Q: What chemical problem does this site pose?

A: The target, a putative signal transducing protein from Chitinophaga, mixes greasy side chains with charged ones across helices and loops. An antibody must cover the former without burying the latter unpartnered. The structures and outcomes here are a model's predictions, plausible but never measured.

Q: The target sequence is: MEKGWVKIFSSDRPFEAEIVKGMLADNGITAVLINRQSSSYNITLPGQAELYVHEKDEQTAKDLVHNHNNLPTGDPNELPE

The starting antibody Fv is: VH: EVQLVESGGGLVQPGGSLRLSCAASGFTIRLILMHWVRQAPGKGLEWVAYIIASNGYKYYADSVKGRFTISADTSKNTAYLQMNSLRAEDTAVYYCARNMALKNYFLYGMDYWGQGTLVTVSS VL: DIQMTQSPSSLSASVGDRVTITCRASQSVNNYLAWYQQKPGKAPKLLIYSASNLQSGVPSRFSGSRSGTDFTLTISSLQPEDFATYYCQQDRGYKFTFGQGTKVEIK

Predicted complex (target, then binder):
Amino acid sequence: MEKGWVKIFSSDRPFEAEIVKGMLADNGITAVLINRQSSSYNITLPGQAELYVHEKDEQTAKDLVHNHNNLPTGDPNELPE
Amino acid sequence: EVQLVESGGGLVQPGGSLRLSCAASGFTIRLILMHWVRQAPGKGLEWVAYIIASNGYKYYADSVKGRFTISADTSKNTAYLQMNSLRAEDTAVYYCARNMALKNYFLYGMDYWGQGTLVTVSS
Amino acid sequence: DIQMTQSPSSLSASVGDRVTITCRASQSVNNYLAWYQQKPGKAPKLLIYSASNLQSGVPSRFSGSRSGTDFTLTISSLQPEDFATYYCQQDRGYKFTFGQGTKVEIK
């Protein structure tokens, strides 16, 4: 991984990482998604999908991930007040 | 209130095309999984496809890959299923469903479903 | 693709009975398994997510469990409104798959 980038999210389901990446982008944070076990011959089970952000954004990204994931059932994408 | 409404079903001949719509209200579709699931008369559920509307990340069942295209328009809060080269075995009620994103526990499954739209492929 | 095999395909039971439905995955899906209930003419309803977590609003007589690749849905005391078809579904793989369903009928 490039210097200055830190892992802030990991999932064994890539679609979860894609959703978190999009949420971070909506909040002005660039994240890089890395699939550690990507294989064109294994179309059944994905490998670990990891998200990295620049170290300057580490704590903000972690806070956003935490707050997003703690929303109650119902509408996780409800429009702002 | 969360609501999903499918439309666009109907009767079509083999080899024909239909476009299904799933209009969502009460939530935005941008950062969740939107699914299509079908059920042939008297048969079980078959997952068809899903999409993440914000970036177009998507997957298809093998039975429809190359013939069906899932898409979404976040400005209309609507997901779509373009069905081409239709076959008799595609006859089914087509449901859309959301899979809610929550924390690193995207574990809620498909918690809201539409009422379905019937597609009949018959000569 | 990951195949989900349900058993039995159907069963008959009386109100008050304990009902057990099983689902076997063809390979490990961790806990990424959901259970759905479907009544005729209606859309499916989510009962259990992540193998064992009860969805909001679902009665506590429903429970789910896992042993390796074997998953179980249990209804501790069957009620009249529980006569329906039940499906398991995995969401671990790139593609989601349902079991073939189990119809629970009144005796």

Numbering runs sequentially along each chain. What does heavy-chain L31H/S54H/Y105S/L107Y do?

A: Heavy-chain Leu31, in CDR-H1, rests on the target's Gly22 and Met23, while Ser54, in CDR-H2, has no steady partner. In CDR-H3, Tyr105 and Leu107 graze target Glu16 and Arg13, respectively.

Predicted binding is stronger, and this mutant becomes the incumbent. The antibody repositions: heavy-chain His31 hydrogen-bonds to target Asp26, His54 covers Gly22, and Ser105 bonds to the Val65 backbone. Heavy-chain Tyr107 lies against target Phe15, Glu16 and Ile19 and bonds to His68. Tyrosine's ring and hydroxyl plausibly suit this mixed surface, though the replacements share the credit.

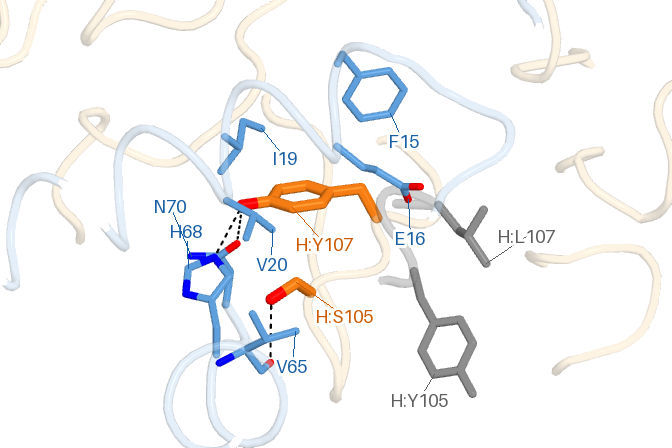
Heavy-chain L107Y and Y105S near target Phe15, Ile19, Val65 and His68, with old side chains gray, new ones orange and target residues blue. Throughout, dashed lines are the polar contacts of just the one model drawn; the text goes by what most predictions agree on, which may be fewer bonds.

Q: What about light-chain Q27G/Y94N?

A: Light-chain Gln27, in CDR-L1, brushes target Thr44 and Leu45. Tyr94, in CDR-L3, lies along the target's Ile43–Pro46 loop, with a backbone hydrogen bond to Thr44.

The mutant underperforms badly in silico. Both positions leave that loop and the antibody moves, probably because asparagine cannot supply the ring's broad nonpolar face.

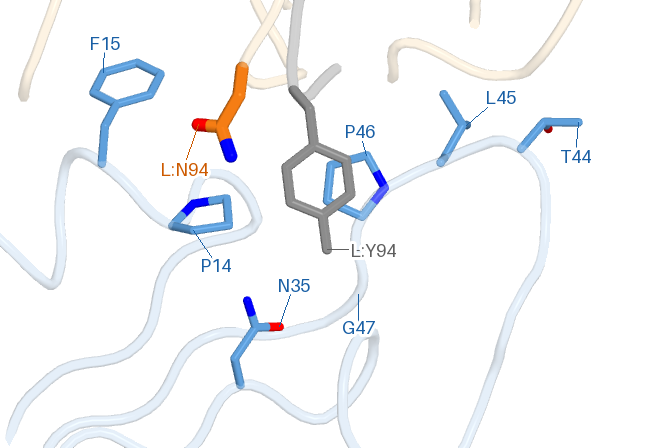
Light-chain Y94N with target Phe15, Thr44, Leu45 and Pro46.

Q: And heavy-chain N104D/F106E?

A: In CDR-H3, Asn104 hydrogen-bonds to the target's His66, and Phe106 leans on its Phe9 and Glu16.

The pair is computed to be favorable and is carried forward. Heavy-chain Asp104 keeps the same contacts, Glu106 only skims target Glu16, and neighboring Ser105 gains bonds to target Val65 and His68. The loop may sit better, but the contacts do not say which replacement helps.

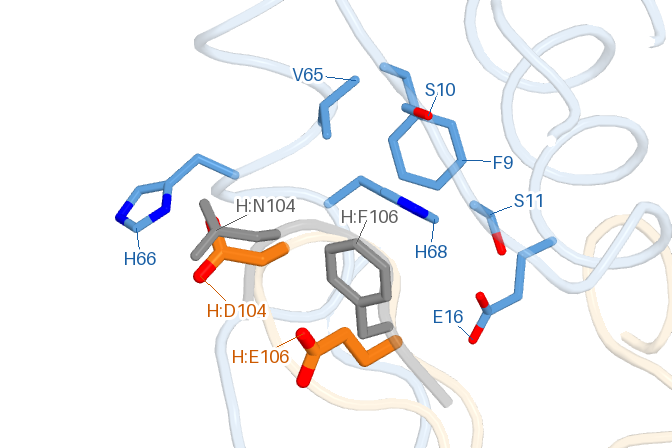
Heavy-chain N104D and F106E with target Phe9, Glu16 and His66.

Q: How does heavy-chain K103R/Y107N fare?

A: Heavy-chain Lys103 lightly meets target His66, Asn69 and Asn70. Tyr107 spans the target's Phe15 helix and its His68 and Asn69.

Predicted binding is much weaker. Heavy-chain Arg103 makes glancing contacts, Asn107 reaches only target Arg13, and Asp104 releases His66 as the antibody shifts. Losing the bridging ring is the likeliest cause.

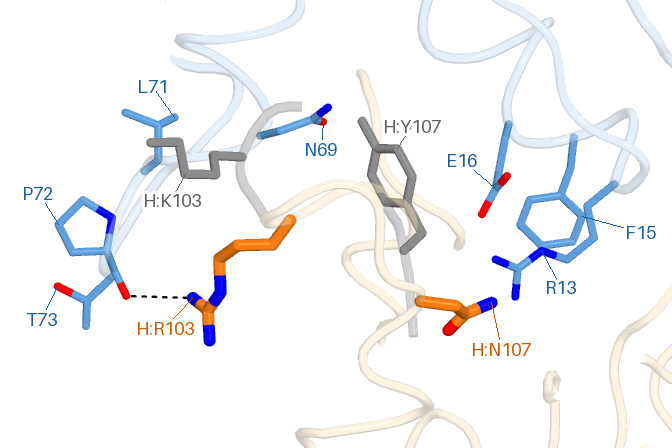
Heavy-chain Y107N and K103R with target Arg13, Phe15 and Asn69.

Q: What happens with heavy-chain Y57I/N99F?

A: Tyr57, in CDR-H2, sits against target Phe15 and Glu18. Asn99, early in CDR-H3, just reaches that same Phe15.

This is computed to be highly unfavorable. Heavy-chain Ile57 retains only target Glu18, while Phe99 presses on Phe15 in an altered arrangement. The new ring may crowd the site rather than substitute for the old one.

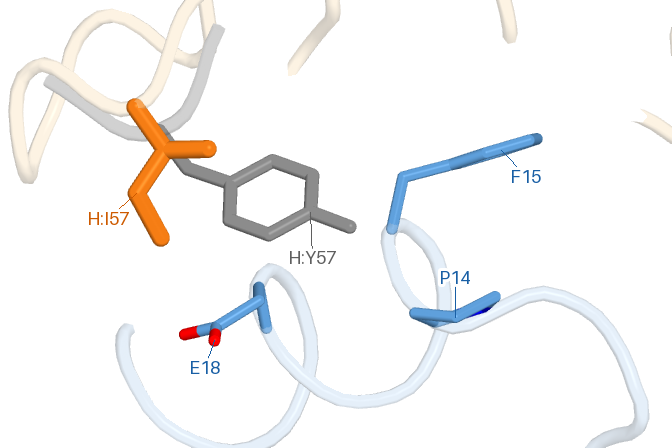
Heavy-chain Y57I with target Pro14, Phe15 and Glu18.

Q: What of heavy-chain R98Y/D104E/S105N with light-chain D91G?

A: Heavy-chain Arg98 grazes target Asp75, Asp104 holds His66, and Ser105 touches Phe9 while bonding to Val65 and His68. Light-chain Asp91, in CDR-L3, forms a salt bridge with target Arg13.

The mutant falls far short of the incumbent in silico. Heavy-chain Glu104 moves to target Phe9 and Ser10, Tyr98 and Asn105 find no partner, and light-chain Gly91 cannot form the salt bridge. Longer side chains at heavy-chain 104 and 105 may disrupt a close fit, but the losses cannot be separated.

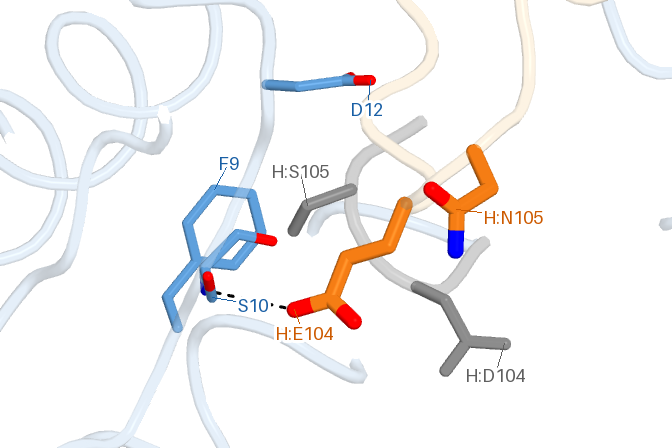
Heavy-chain D104E and S105N with target Phe9, Ser10 and Asp12, the old binder laid onto the new pose.

Q: And heavy-chain H31M/I52M/Y57W with light-chain Y32K?

A: Heavy-chain His31 bonds to target Asp26. In CDR-H2, Ile52 touches target Phe15, Glu18 and Ile19, and Tyr57 shares the first two. Light-chain Tyr32, in CDR-L1, bonds to target Asp12 and lies against Arg13.

Predicted binding weakens sharply. Heavy-chain Met31 loses the Asp26 bond, Met52 loses Ile19, and Trp57 loses Phe15. Light-chain Lys32 brings a positive charge beside target Arg13, which probably adds repulsion.

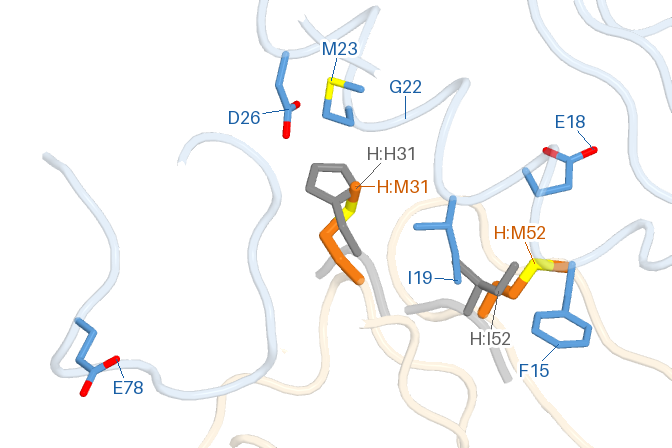
Heavy-chain H31M and I52M with target Phe15, Ile19, Met23 and Asp26.

Q: What about heavy-chain I52F/Y57Q/Y107R with light-chain Y94K?

A: Heavy-chain Ile52, Tyr57 and Tyr107 surround the target's Phe15, and light-chain Tyr94 covers its Ile43–Pro46 loop.

The combination is computed to be very unfavorable. No reliable arrangement emerges, so new contacts cannot be read. Exchanging these tyrosines for flexible polar side chains plausibly removes too much nonpolar surface.

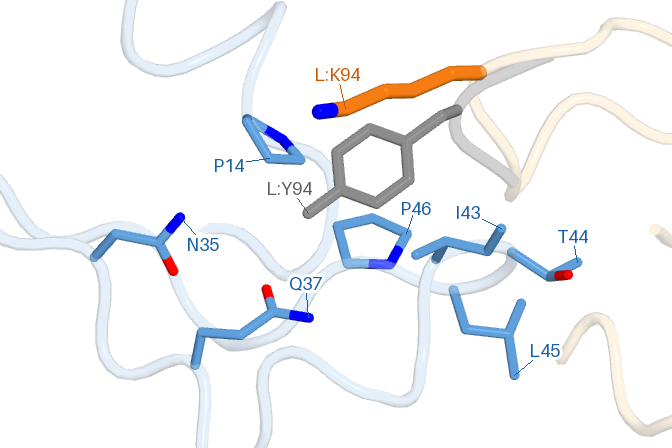
Light-chain Y94K with target Ile43–Pro46, the mutant laid onto the earlier design's pose.

Q: How about heavy-chain S105T with light-chain Y94T?

A: Heavy-chain Ser105 sits by target Phe9, Val65 and His68, while light-chain Tyr94 contacts the target loop through both ring and backbone.

In silico, the mutant underperforms by a wide margin. Light-chain Thr94 keeps only the backbone bond to target Thr44, and heavy-chain Thr105 disengages. Threonine may be too small for the first position and too bulky for the second.

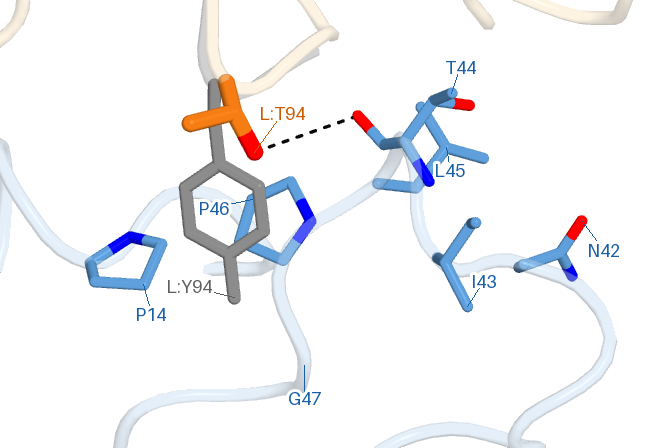
Light-chain Y94T with target Ile43, Thr44, Leu45 and Pro46.

Q: What does heavy-chain R30Q/N55V/L102T/S105K do?

A: Heavy-chain Arg30, in CDR-H1, pairs with target Asp26, and Asn55, in CDR-H2, bonds to Glu18. Leu102's backbone bonds to target Asn69, and Ser105 to Val65 and His68.

Predicted binding is far weaker. Heavy-chain Gln30, Val55 and Thr102 keep only faint contacts, while Lys105 bonds to the target's His66 and His68 backbone and reaches Pro72 and Thr73. These gains apparently cannot offset the lost polar pairings.

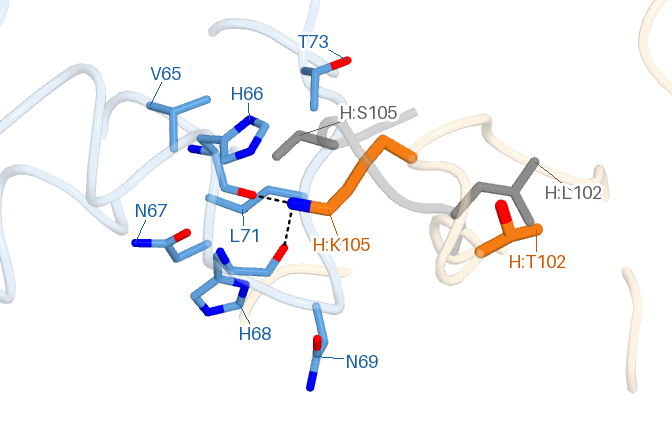
Heavy-chain S105K and L102T with target Val65, His68, Asn69 and Thr73, the old binder laid onto the new pose.

Q: And heavy-chain L33I with light-chain D91T?

A: Heavy-chain Leu33, in CDR-H1, touches target Phe15, and light-chain Asp91 pairs with target Arg13.

The mutant is computed to be strongly unfavorable, and its placement is too uncertain to interpret. Threonine cannot balance arginine's charge, though isoleucine's different branching could also matter.

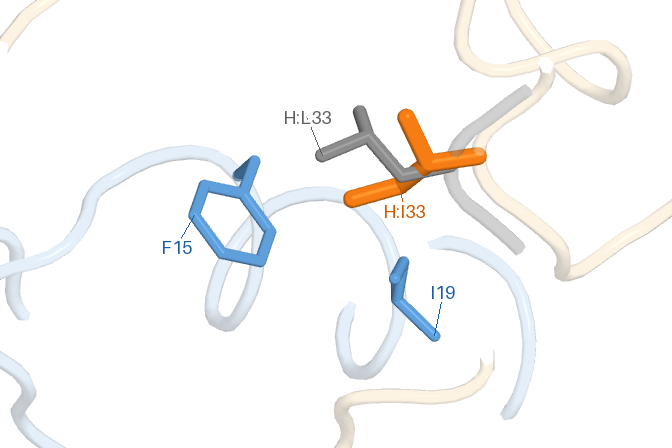
Heavy-chain L33I with target Phe15 and Ile19.

Q: What happens with heavy-chain T28I/Y57S/E106D and light-chain N30T?

A: Heavy-chain Thr28, in CDR-H1, has no regular partner, Tyr57 meets target Phe15 and Glu18, and Glu106 skims Glu16. Light-chain Asn30, in CDR-L1, bonds to target Asp12.

This mutant underperforms heavily in silico. Heavy-chain Ile28 brushes target Pro80, Ser57 hardly reaches Glu18, and both Asp106 and light-chain Thr30 lose contact. Uncovering Phe15 at heavy-chain 57 is again a plausible cause.

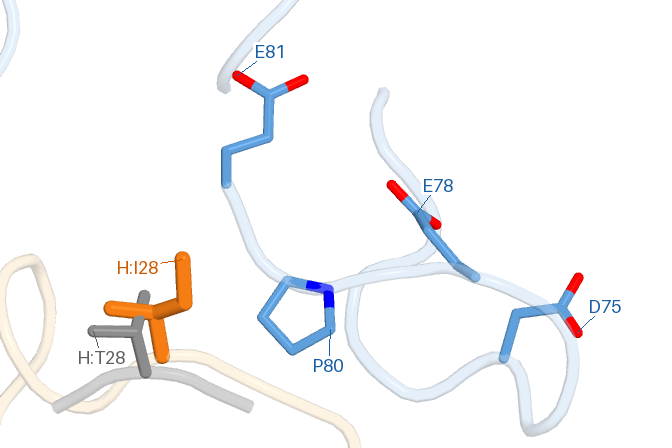
Heavy-chain T28I with target Asp75, Glu78 and Pro80.

Q: What about heavy-chain I52V/N99P?

A: Heavy-chain Ile52 nestles among target Phe15, Glu18 and Ile19, and Asn99 grazes Phe15.

The mutant outperforms the incumbent in silico and takes its place. Heavy-chain Val52 keeps the same partners, while Pro99 has none. Proline might steady CDR-H3, or valine might fit more comfortably, but the contacts leave the gain unexplained.

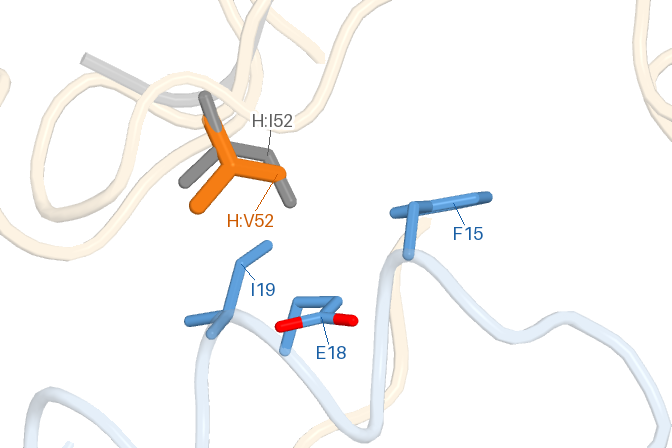
Heavy-chain I52V with target Phe15, Glu18 and Ile19.

Q: And heavy-chain G26M with light-chain F96R?

A: Heavy-chain Gly26, in CDR-H1, just meets target Leu79. Light-chain Phe96, in CDR-L3, rests against target Phe15.

Predicted binding is weaker. Heavy-chain Met26 only skims target Asn77–Leu79, while light-chain Arg96 gives up Phe15 and sits near Arg13. Trading an aromatic contact for like charges probably accounts for the decline.

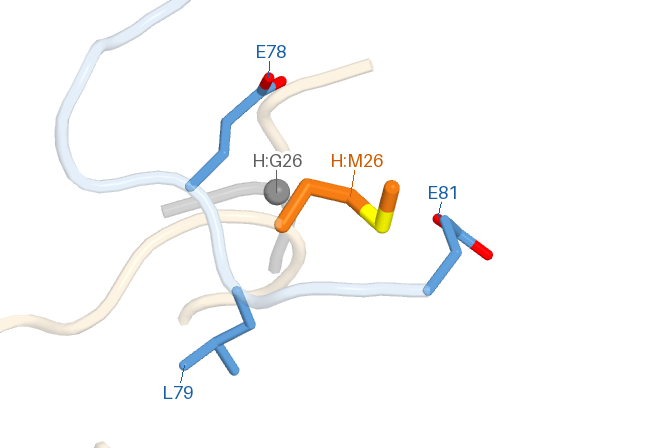
Heavy-chain G26M with target Glu78, Leu79 and Glu81.

Q: How does heavy-chain V52G with light-chain N30D fare?

A: Heavy-chain Val52 contacts target Phe15, Glu18 and Ile19, and light-chain Asn30 now only brushes target Asp12.

The pair is computed to be unfavorable. Heavy-chain Gly52 loses those contacts, presumably leaving a gap, and light-chain Asp30 places a negative charge beside target Asp12. Either could cost.

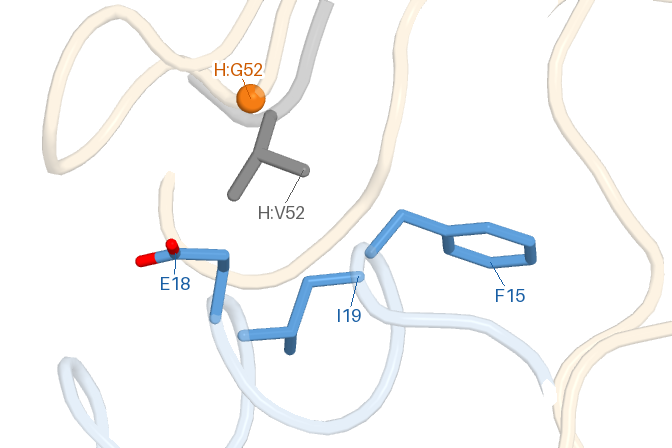
Heavy-chain V52G with target Phe15, Glu18 and Ile19.

Q: Which design comes out best?

A: The one carrying heavy-chain L31H/I52V/S54H/N99P/N104D/Y105S/F106E/L107Y, with the light chain unchanged. Its predicted binding is far stronger than the starting antibody's, and its interface is modelled with confidence.

Its sequence is: VH: EVQLVESGGGLVQPGGSLRLSCAASGFTIRHILMHWVRQAPGKGLEWVAYIVAHNGYKYYADSVKGRFTISADTSKNTAYLQMNSLRAEDTAVYYCARPMALKDSEYYGMDYWGQGTLVTVSS VL: DIQMTQSPSSLSASVGDRVTITCRASQSVNNYLAWYQQKPGKAPKLLIYSASNLQSGVPSRFSGSRSGTDFTLTISSLQPEDFATYYCQQDRGYKFTFGQGTKVEIK

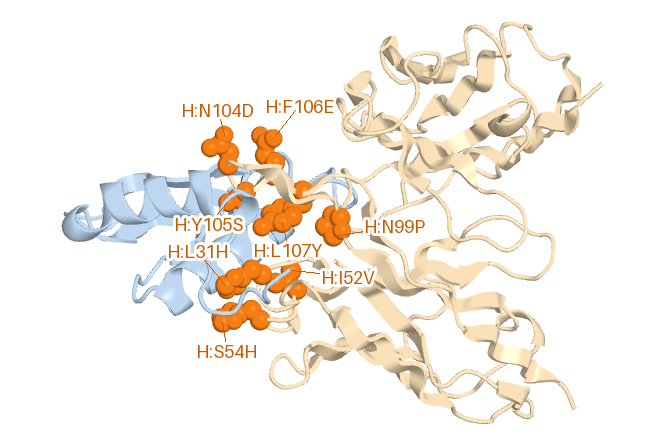
The final complex, with the target pale blue, the binder pale orange and side chains that differ from the start as orange spheres.

Q: What does this target want from a binder?

A: Every mutant combines replacements, so individual preferences are inferences. The predictions favor enclosing target Phe15 with heavy-chain Leu33, a compact branched side chain at 52, tyrosines at 57 and 107, and light-chain Phe96. They also favor light-chain Tyr94 against the target's Ile43–Pro46 loop, and short hydrogen-bonding side chains at heavy-chain 104 and 105 beside target Val65, His66 and His68.

The target's charges are best given partners: heavy-chain Arg30 and His31 for Asp26, heavy-chain Asn55 for Glu18, light-chain Tyr32 for Asp12, and light-chain Asp91 for Arg13. The predictions disfavor removing the interface tyrosines, enlarging heavy-chain Ser105, stripping the side chain from heavy-chain 52, and placing positive charge near target Arg13 or negative charge near its Asp12.